The target was vitellogenin-1 (vit-1) of Caenorhabditis elegans.

Target sequence: SVCKVQKNQIRTFDDVLYNTPLTTCYSLIAKDCSEEPTFAVLSKKTEKNSEEMIIKVIRGEQEIVAQLQNEEIRVKVDGKKILSEDYSAHQIERLGESDIVIELPEGEVRFDGYTIKTQLPSYSRKNQLCGLCGNNDDESTNEFYTSDNTETKDIEEFHRSYLLKNEECE

Starting antibody Fv, with heavy (HC) and light (LC) chains each numbered sequentially: VH: EVQLVQSGAEVKKPGSSVKVSCKASGGTFSSYAISWVRQAPGQGLEWMGVIIPIFGKTRYAQKFQGRVTITADESTSTAYMELSSLRSEDTAVYYCARGPSYKTTFDYWGQGTLVTVSS VL: NFMLTQPHSVSESPGKTVTISCTRSSGSIASNFVQWYQQRPGSAPTTVIYEDYQRPSGVPDRFSGSIDSSSNSASLTISGLKTEDEADYYCQSYDSSNHYWVFGGGTKLTVL

The predicted pose of the binder on its target:
């Protein structure tokens, strides 16, 4: 299953398409919400009216932040800028000047500054997914679950529950 | 603006535990790293450990492994540091500090909490 | 497993320039970013330099950071010294091999 975030829209793992509330605040895109989390994917806009995003991937004890800078993907691993020749040591693959793949324990994230594609197995009993990409339960009808696992039909409530607001973002 | 407000000073006996809180206001808590750093009287800064609340994993300095527990409560935007088996050399000011990830700089610091361990 | 060594104290007159060094004992100083913190007496530390040479908003441009790979050290330079700059200064870097933050021992700056 693939969740795609681009152009202010999200297509969830369960093939549900809706307008994304992404702002300059980080939002939780997808996370392993089991009792032993293995990854989280977060994203924010670089600017209020931009389609360009910054991605943060937490994988085990490692954190990867990527964004476009001067039409080239800039990657930081644990706060350190990583040159493309070092990507493979961090399970990151460069597909082009502005296009990378970040490995996850059971999947991957592809990012080019404007599109986030998170690919996970279509089903796993070990993965209890949460976030704006949905829970990957193979159901596409009326299935928005907030961060406290409450079903809602209010998309704005769903979005707000995964938005990480602070005074430094809007 | 972002503020980290810590709990008040404490006086503890050797062998006991202390739990210090750090409440974030004016900013998102869950996706940022919260570290704990201490400073004994007249001494330098010493990093103790870190948590990113939304991920839920912690990392501790080896010196404190087994004695420190760092937790977070996302609903109240509060991190906690509990240090057990206190000794007189644990007398220090304890700071929380926020950064964007486990391994990046600290952009905001709490005001500090004095913990005095005396018999 | 590295240490960051700073001079214990430095002093200089108002209006002059001071440089505080931070030498890494093993491995390259360039391996990880260096931060600098200012701590006035009785106060929490504040960041004056991050990522080797970047200034947070509100920090005057008379504060600057640099890296010297040949001496395996970082430096904090404060020009146009003011009496309000009197404080303790700490460098910091990350130990990627052991996964923890290392602080320098601190430098007391006296403005005479």

All structures and effects reported here were predicted by a structural model and, though plausible, have not been verified by experiment.

## Mutant 1: the three heavy-chain loops

HC Gly26Thr, Ile54Leu, Phe55Tyr, Lys103Leu and Thr104Tyr together scored as poorly as the starting design, which remained the reference. Neither antibody could be placed reliably on the target, so there were no contacts to interpret.

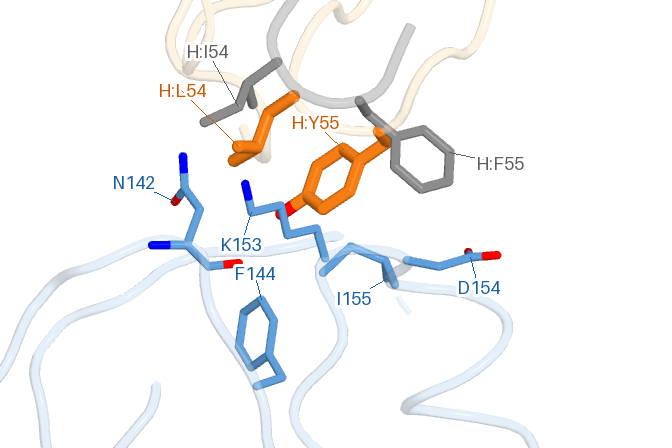
HC Phe55Tyr and Ile54Leu near target Asn142, Phe144 and Ile155, with the old binder overlaid on the new pose (old side chains gray, new ones orange, target residues blue). In every panel, a dashed line is a polar contact in that particular model; the discussion ignores those that don't recur across predictions.

## Mutant 2: CDR-H2 and CDR-H3

The combination of HC Thr58Ala, Arg59Asn, Pro100Arg, Lys103Arg and Thr104Ser was strongly favored by the calculation and became the reference. A defined pose emerged, in which HC Arg100 formed a salt bridge with target Glu63 and lay against Gly79, while HC Arg103 rested on target Glu61. HC Ser104 only grazed target Asp78, and HC Ala58 and Asn59 made no consistent contact. Long, positively charged side chains plausibly suited this acidic patch, although no single change could be credited.

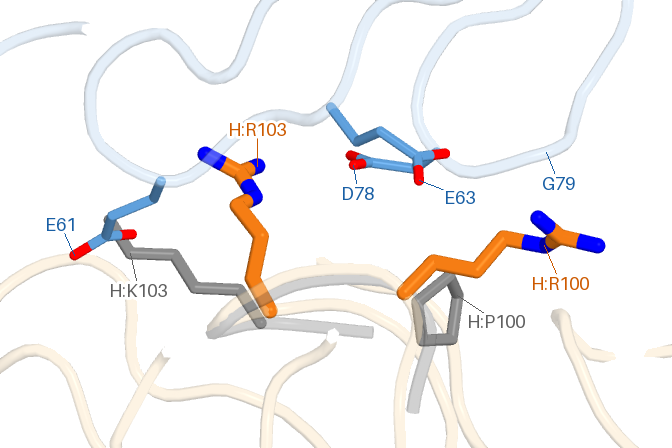
HC Pro100Arg and Lys103Arg with target Glu61, Glu63, Asp78 and Gly79, the old binder overlaid on the new pose.

## Mutant 3: HC position 57

HC Lys57Arg scored below the reference and was dropped. The lysine had packed against target Glu36 and formed a salt bridge with it, whereas the mutant had no dependable pose. Since the charge was conserved, the bulkier guanidinium group may have fitted less well.

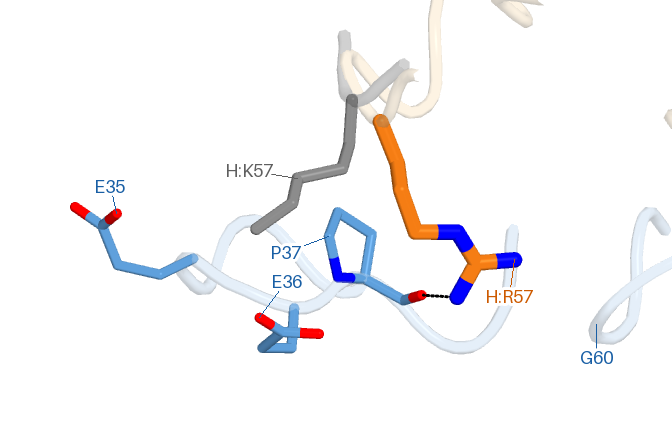
HC Lys57Arg beside target Glu35, Glu36, Pro37 and Gly60.

## Mutant 4: three changes in CDR-H3

With HC Gly99Asp, Arg100Lys and Ser104Gly, the antibody was predicted to bind far worse, and the reference stood. HC Arg100 had paired with target Glu63, while the other two positions had contributed little contact. The pose became uncertain, perhaps because aspartate added negative charge near an acidic surface, lysine altered the salt bridge, or glycine loosened the loop.

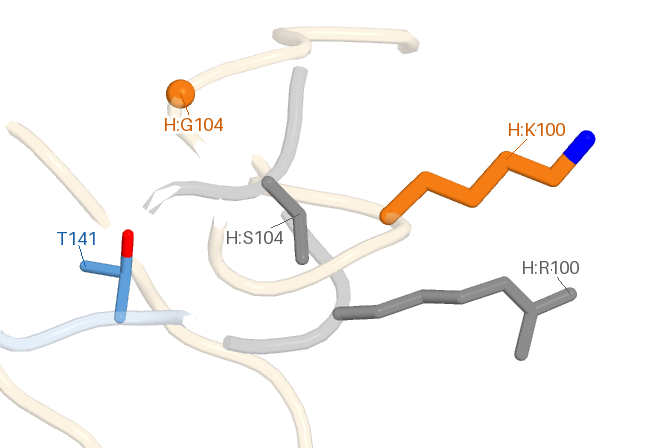
HC Arg100Lys and Ser104Gly with target Thr141, the old binder overlaid on the new pose.

## Mutant 5: HC positions 54, 100 and 103

The calculation strongly disfavored HC Ile54Asp, Arg100Asn and Arg103Asn, and none was kept. HC Ile54 had sat against target Leu28 and Leu42, with a backbone hydrogen bond to Lys31, and the arginines had met target Glu63 and Glu61. No reliable pose remained. A carboxylate would be expected to suit the leucines poorly, but the removal of two positive charges could equally have been responsible.

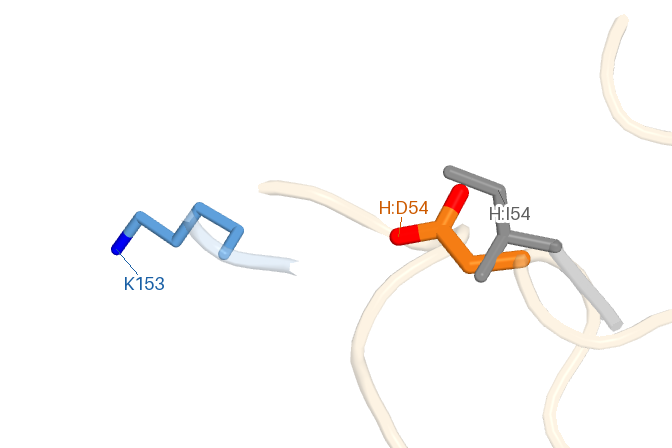
HC Ile54Asp with target Lys153, the old binder overlaid on the new pose.

## Mutant 6: HC position 31

HC Ser31Ile was predicted to bind better and was carried forward. The serine had touched target Lys56 and hydrogen-bonded to it; isoleucine gave up that bond but packed against both Lys56 and Tyr26. Its larger nonpolar surface probably accounted for the gain. Elsewhere, HC Thr28 gained packing against target Leu164, and HC Phe55 a backbone hydrogen bond to target Lys31. The improvement came even though HC Arg100 approached the like-charged target Lys56 and HC Ser101 lost contacts with target Glu61 and Gln62.

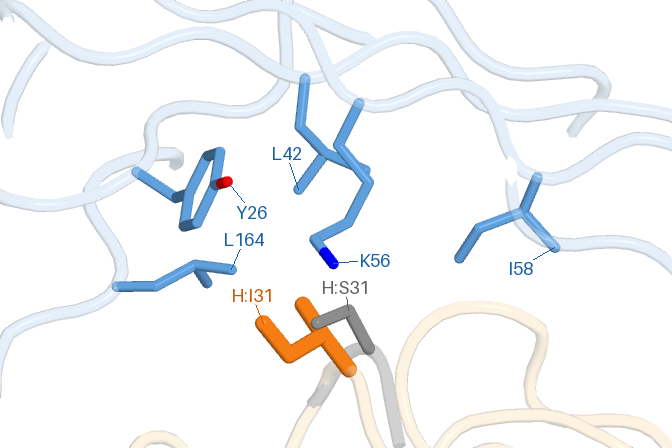
HC Ser31Ile among target Tyr26, Leu42, Lys56, Ile58 and Leu164.

## Mutant 7: HC positions 28 and 101

HC Thr28Tyr with Ser101Asn scored about level with the reference, which was retained. HC Thr28 had touched target Leu164 and hydrogen-bonded to Asn166; tyrosine packed against both and against target Tyr26, bonding instead to the Tyr26 backbone. HC Asn101 kept the serine's hydrogen bond to target Asp78 and also reached Glu61, Gln62 and Glu63. Losses elsewhere, including the bond between HC Phe55 and target Lys31, may have offset these additions.

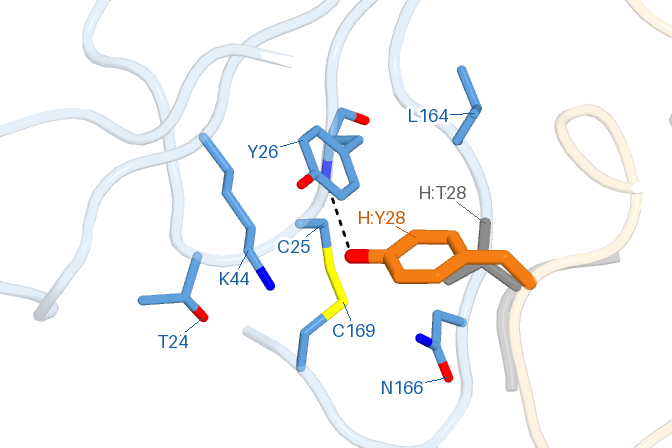
HC Thr28Tyr with target Tyr26, Lys44, Leu164 and Asn166.

## Mutant 8: CDR-H1, CDR-H2 and CDR-L3

The calculation was largely indifferent to HC Thr28Tyr and Ile52Arg combined with LC Asn98Leu, and the reference was unchanged. HC Tyr28 repeated its earlier contacts. HC Arg52 preserved the isoleucine's packing against target Ile58 and added a hydrogen bond to the Glu61 backbone, while LC position 98 had no stable contact before or after. HC Phe55, however, lost interactions with target Lys31 and Ala40, possibly cancelling any benefit.

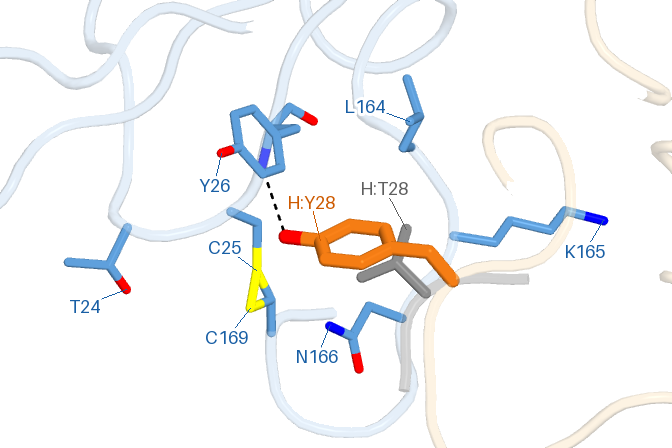
HC Thr28Tyr with target Tyr26, Leu164, Lys165 and Asn166.

## Mutant 9: two aromatic positions

HC Phe55Arg together with LC Tyr94Lys scored far below the reference and was discarded. The phenylalanine had nestled among target Pro37, Phe39, Ala40 and Ile58, and the tyrosine had packed against target Glu61 and hydrogen-bonded to it. The mutant could not be placed with confidence. A charged group probably matched the nonpolar patch badly, though the LC change may also have contributed.

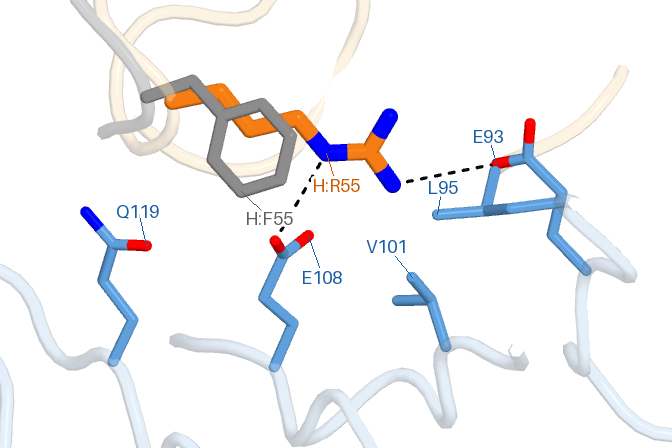
HC Phe55Arg with target Glu93, Leu95, Val101 and Glu108, the old binder overlaid on the new pose.

## Mutant 10: CDR-H3 and CDR-L1

Pairing HC Ser101Asn with LC Phe33Tyr gave a mutant that scored above the reference and replaced it. Where serine had hydrogen-bonded to target Asp78, the longer asparagine bonded to Glu63 and packed against both acids. LC Phe33 had lain against target Lys80, which the tyrosine only brushed. In addition, HC Asn59 gained a hydrogen bond to target Glu61, HC Phe55 reached target Gly60, and HC Arg100 no longer sat close to target Lys56. Better polar pairing and less repulsion may explain the result, but neither change was tested alone, and Ser101Asn had brought no net gain in mutant 7.

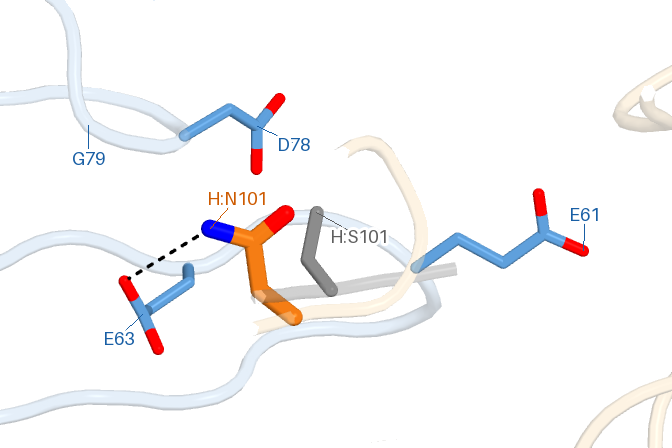
HC Ser101Asn beside target Glu61, Glu63, Asp78 and Gly79.

## Mutant 11: HC position 55

HC Phe55Asn was heavily disfavored by the calculation and was not adopted. The ring had contacted target Pro37, Thr38, Phe39, Ala40, Ile58 and Gly60, and without it the pose was undefined. Asparagine could in principle have kept the backbone hydrogen bond to target Lys31, so lost hydrophobic packing was the likelier cause, consistent with mutant 9.

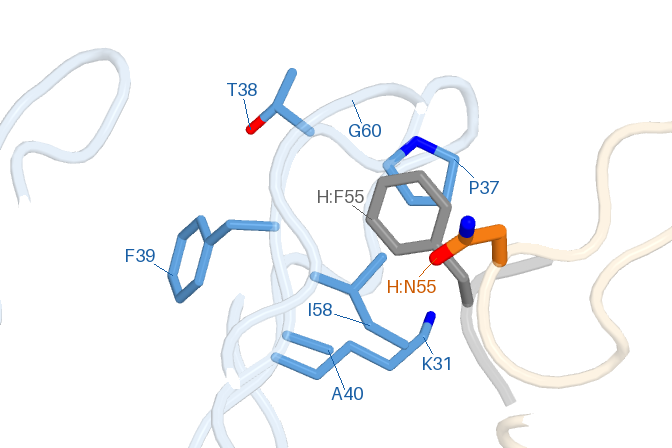
HC Phe55Asn among target Lys31, Pro37, Phe39, Ala40 and Ile58.

## Mutant 12: HC position 52

On its own, HC Ile52Arg was predicted to bind much worse, so isoleucine stayed. It had made only glancing contact with target Ile58, yet its replacement left no trustworthy pose. The contacts did not explain this. Arginine had been tolerated in mutant 8, alongside other changes and on an earlier reference, which suggested that its effect depended on the surrounding sequence.

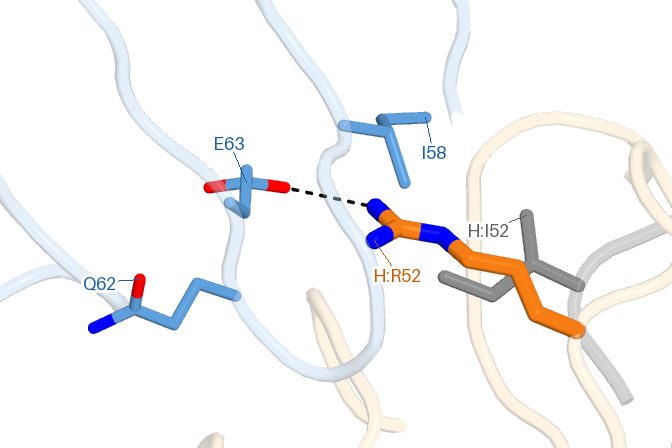
HC Ile52Arg near target Ile58, Gln62 and Glu63.

## Mutant 13: HC positions 28 and 104

HC Thr28Tyr plus Ser104Thr left predicted binding about the same, and neither was retained. The tyrosine again exchanged a hydrogen bond to target Asn166 for one to the Tyr26 backbone, and HC Thr104 packed against target Asp78, where serine had made no lasting contact. HC Ile31 shifted from target Tyr26 to Leu42, Lys56 and Ile58, while HC Ile54 lost target Leu28. The packing appeared to have been redistributed without net benefit.

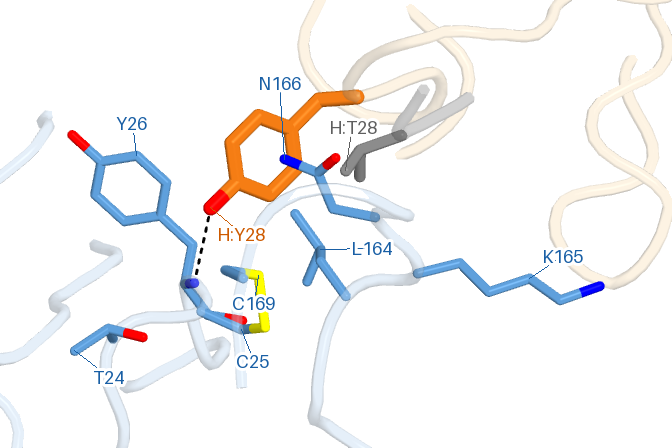
HC Thr28Tyr near target Cys25, Tyr26, Leu164 and Asn166.

## Mutant 14: HC positions 28 and 108

HC Thr28Tyr with Tyr108Ser scored roughly on a par with the reference, which again stood. HC position 108 did not engage the target consistently with either side chain, and HC Tyr28 made the same exchange as before. HC Ile31 gained packing against target Leu42 and Lys56, perhaps balanced by the loss of contacts from HC Ile54 to target Leu28 and from HC Phe55 to target Lys31 and Thr38.

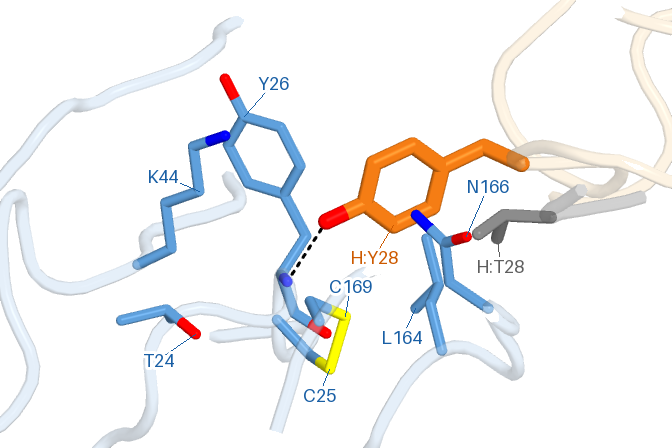
HC Thr28Tyr beside target Tyr26, Lys44, Leu164 and Asn166.

## The resulting design

The best design was mutant 10, which scored far above the start and had a moderately confident predicted interface. It carried HC Ser31Ile, Thr58Ala, Arg59Asn, Pro100Arg, Ser101Asn, Lys103Arg and Thr104Ser, together with LC Phe33Tyr.

Final sequence: VH: EVQLVQSGAEVKKPGSSVKVSCKASGGTFSIYAISWVRQAPGQGLEWMGVIIPIFGKANYAQKFQGRVTITADESTSTAYMELSSLRSEDTAVYYCARGRNYRSTFDYWGQGTLVTVSS VL: NFMLTQPHSVSESPGKTVTISCTRSSGSIASNYVQWYQQRPGSAPTTVIYEDYQRPSGVPDRFSGSIDSSSNSASLTISGLKTEDEADYYCQSYDSSNHYWVFGGGTKLTVL

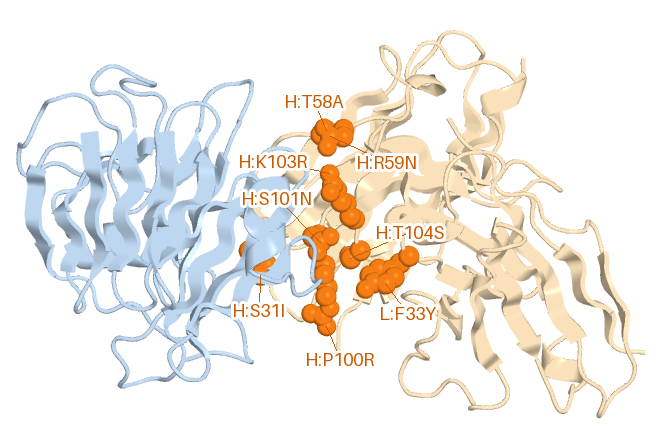
The final complex, with the target pale blue, the binder pale orange and side chains that differ from the start as orange spheres.

The predictions favored a binder that met two kinds of target surface. The largely nonpolar one called for hydrophobic side chains: above all HC Phe55, against target Pro37 to Ala40 and Ile58, supported by HC Ile54 on target Leu28 and HC Ile31 on target Tyr26. Nearby, HC Thr28 and Ser30 covered target Leu164, and tyrosine at HC position 28 brought no net advantage in any combination tried.

The acidic surface called for hydrogen-bond donors and positive charge. HC Asn59, LC Tyr94 and LC His99 bonded to target Glu61, against which HC Tyr102 also packed; HC Asn101 bonded to target Glu63; and HC Arg103 now formed a salt bridge with target Asp78. HC Arg100 was not among the final contacts, although both mutants that replaced it, each with other changes, scored far lower.

The calculation disfavored polar or charged replacements for HC Phe55, combinations that added acid while removing CDR-H3 arginine, and arginine at HC position 57 or, in the final background, 52. It favored keeping the hydrophobic tip of CDR-H2 intact while presenting amides and arginine to the target's carboxylates.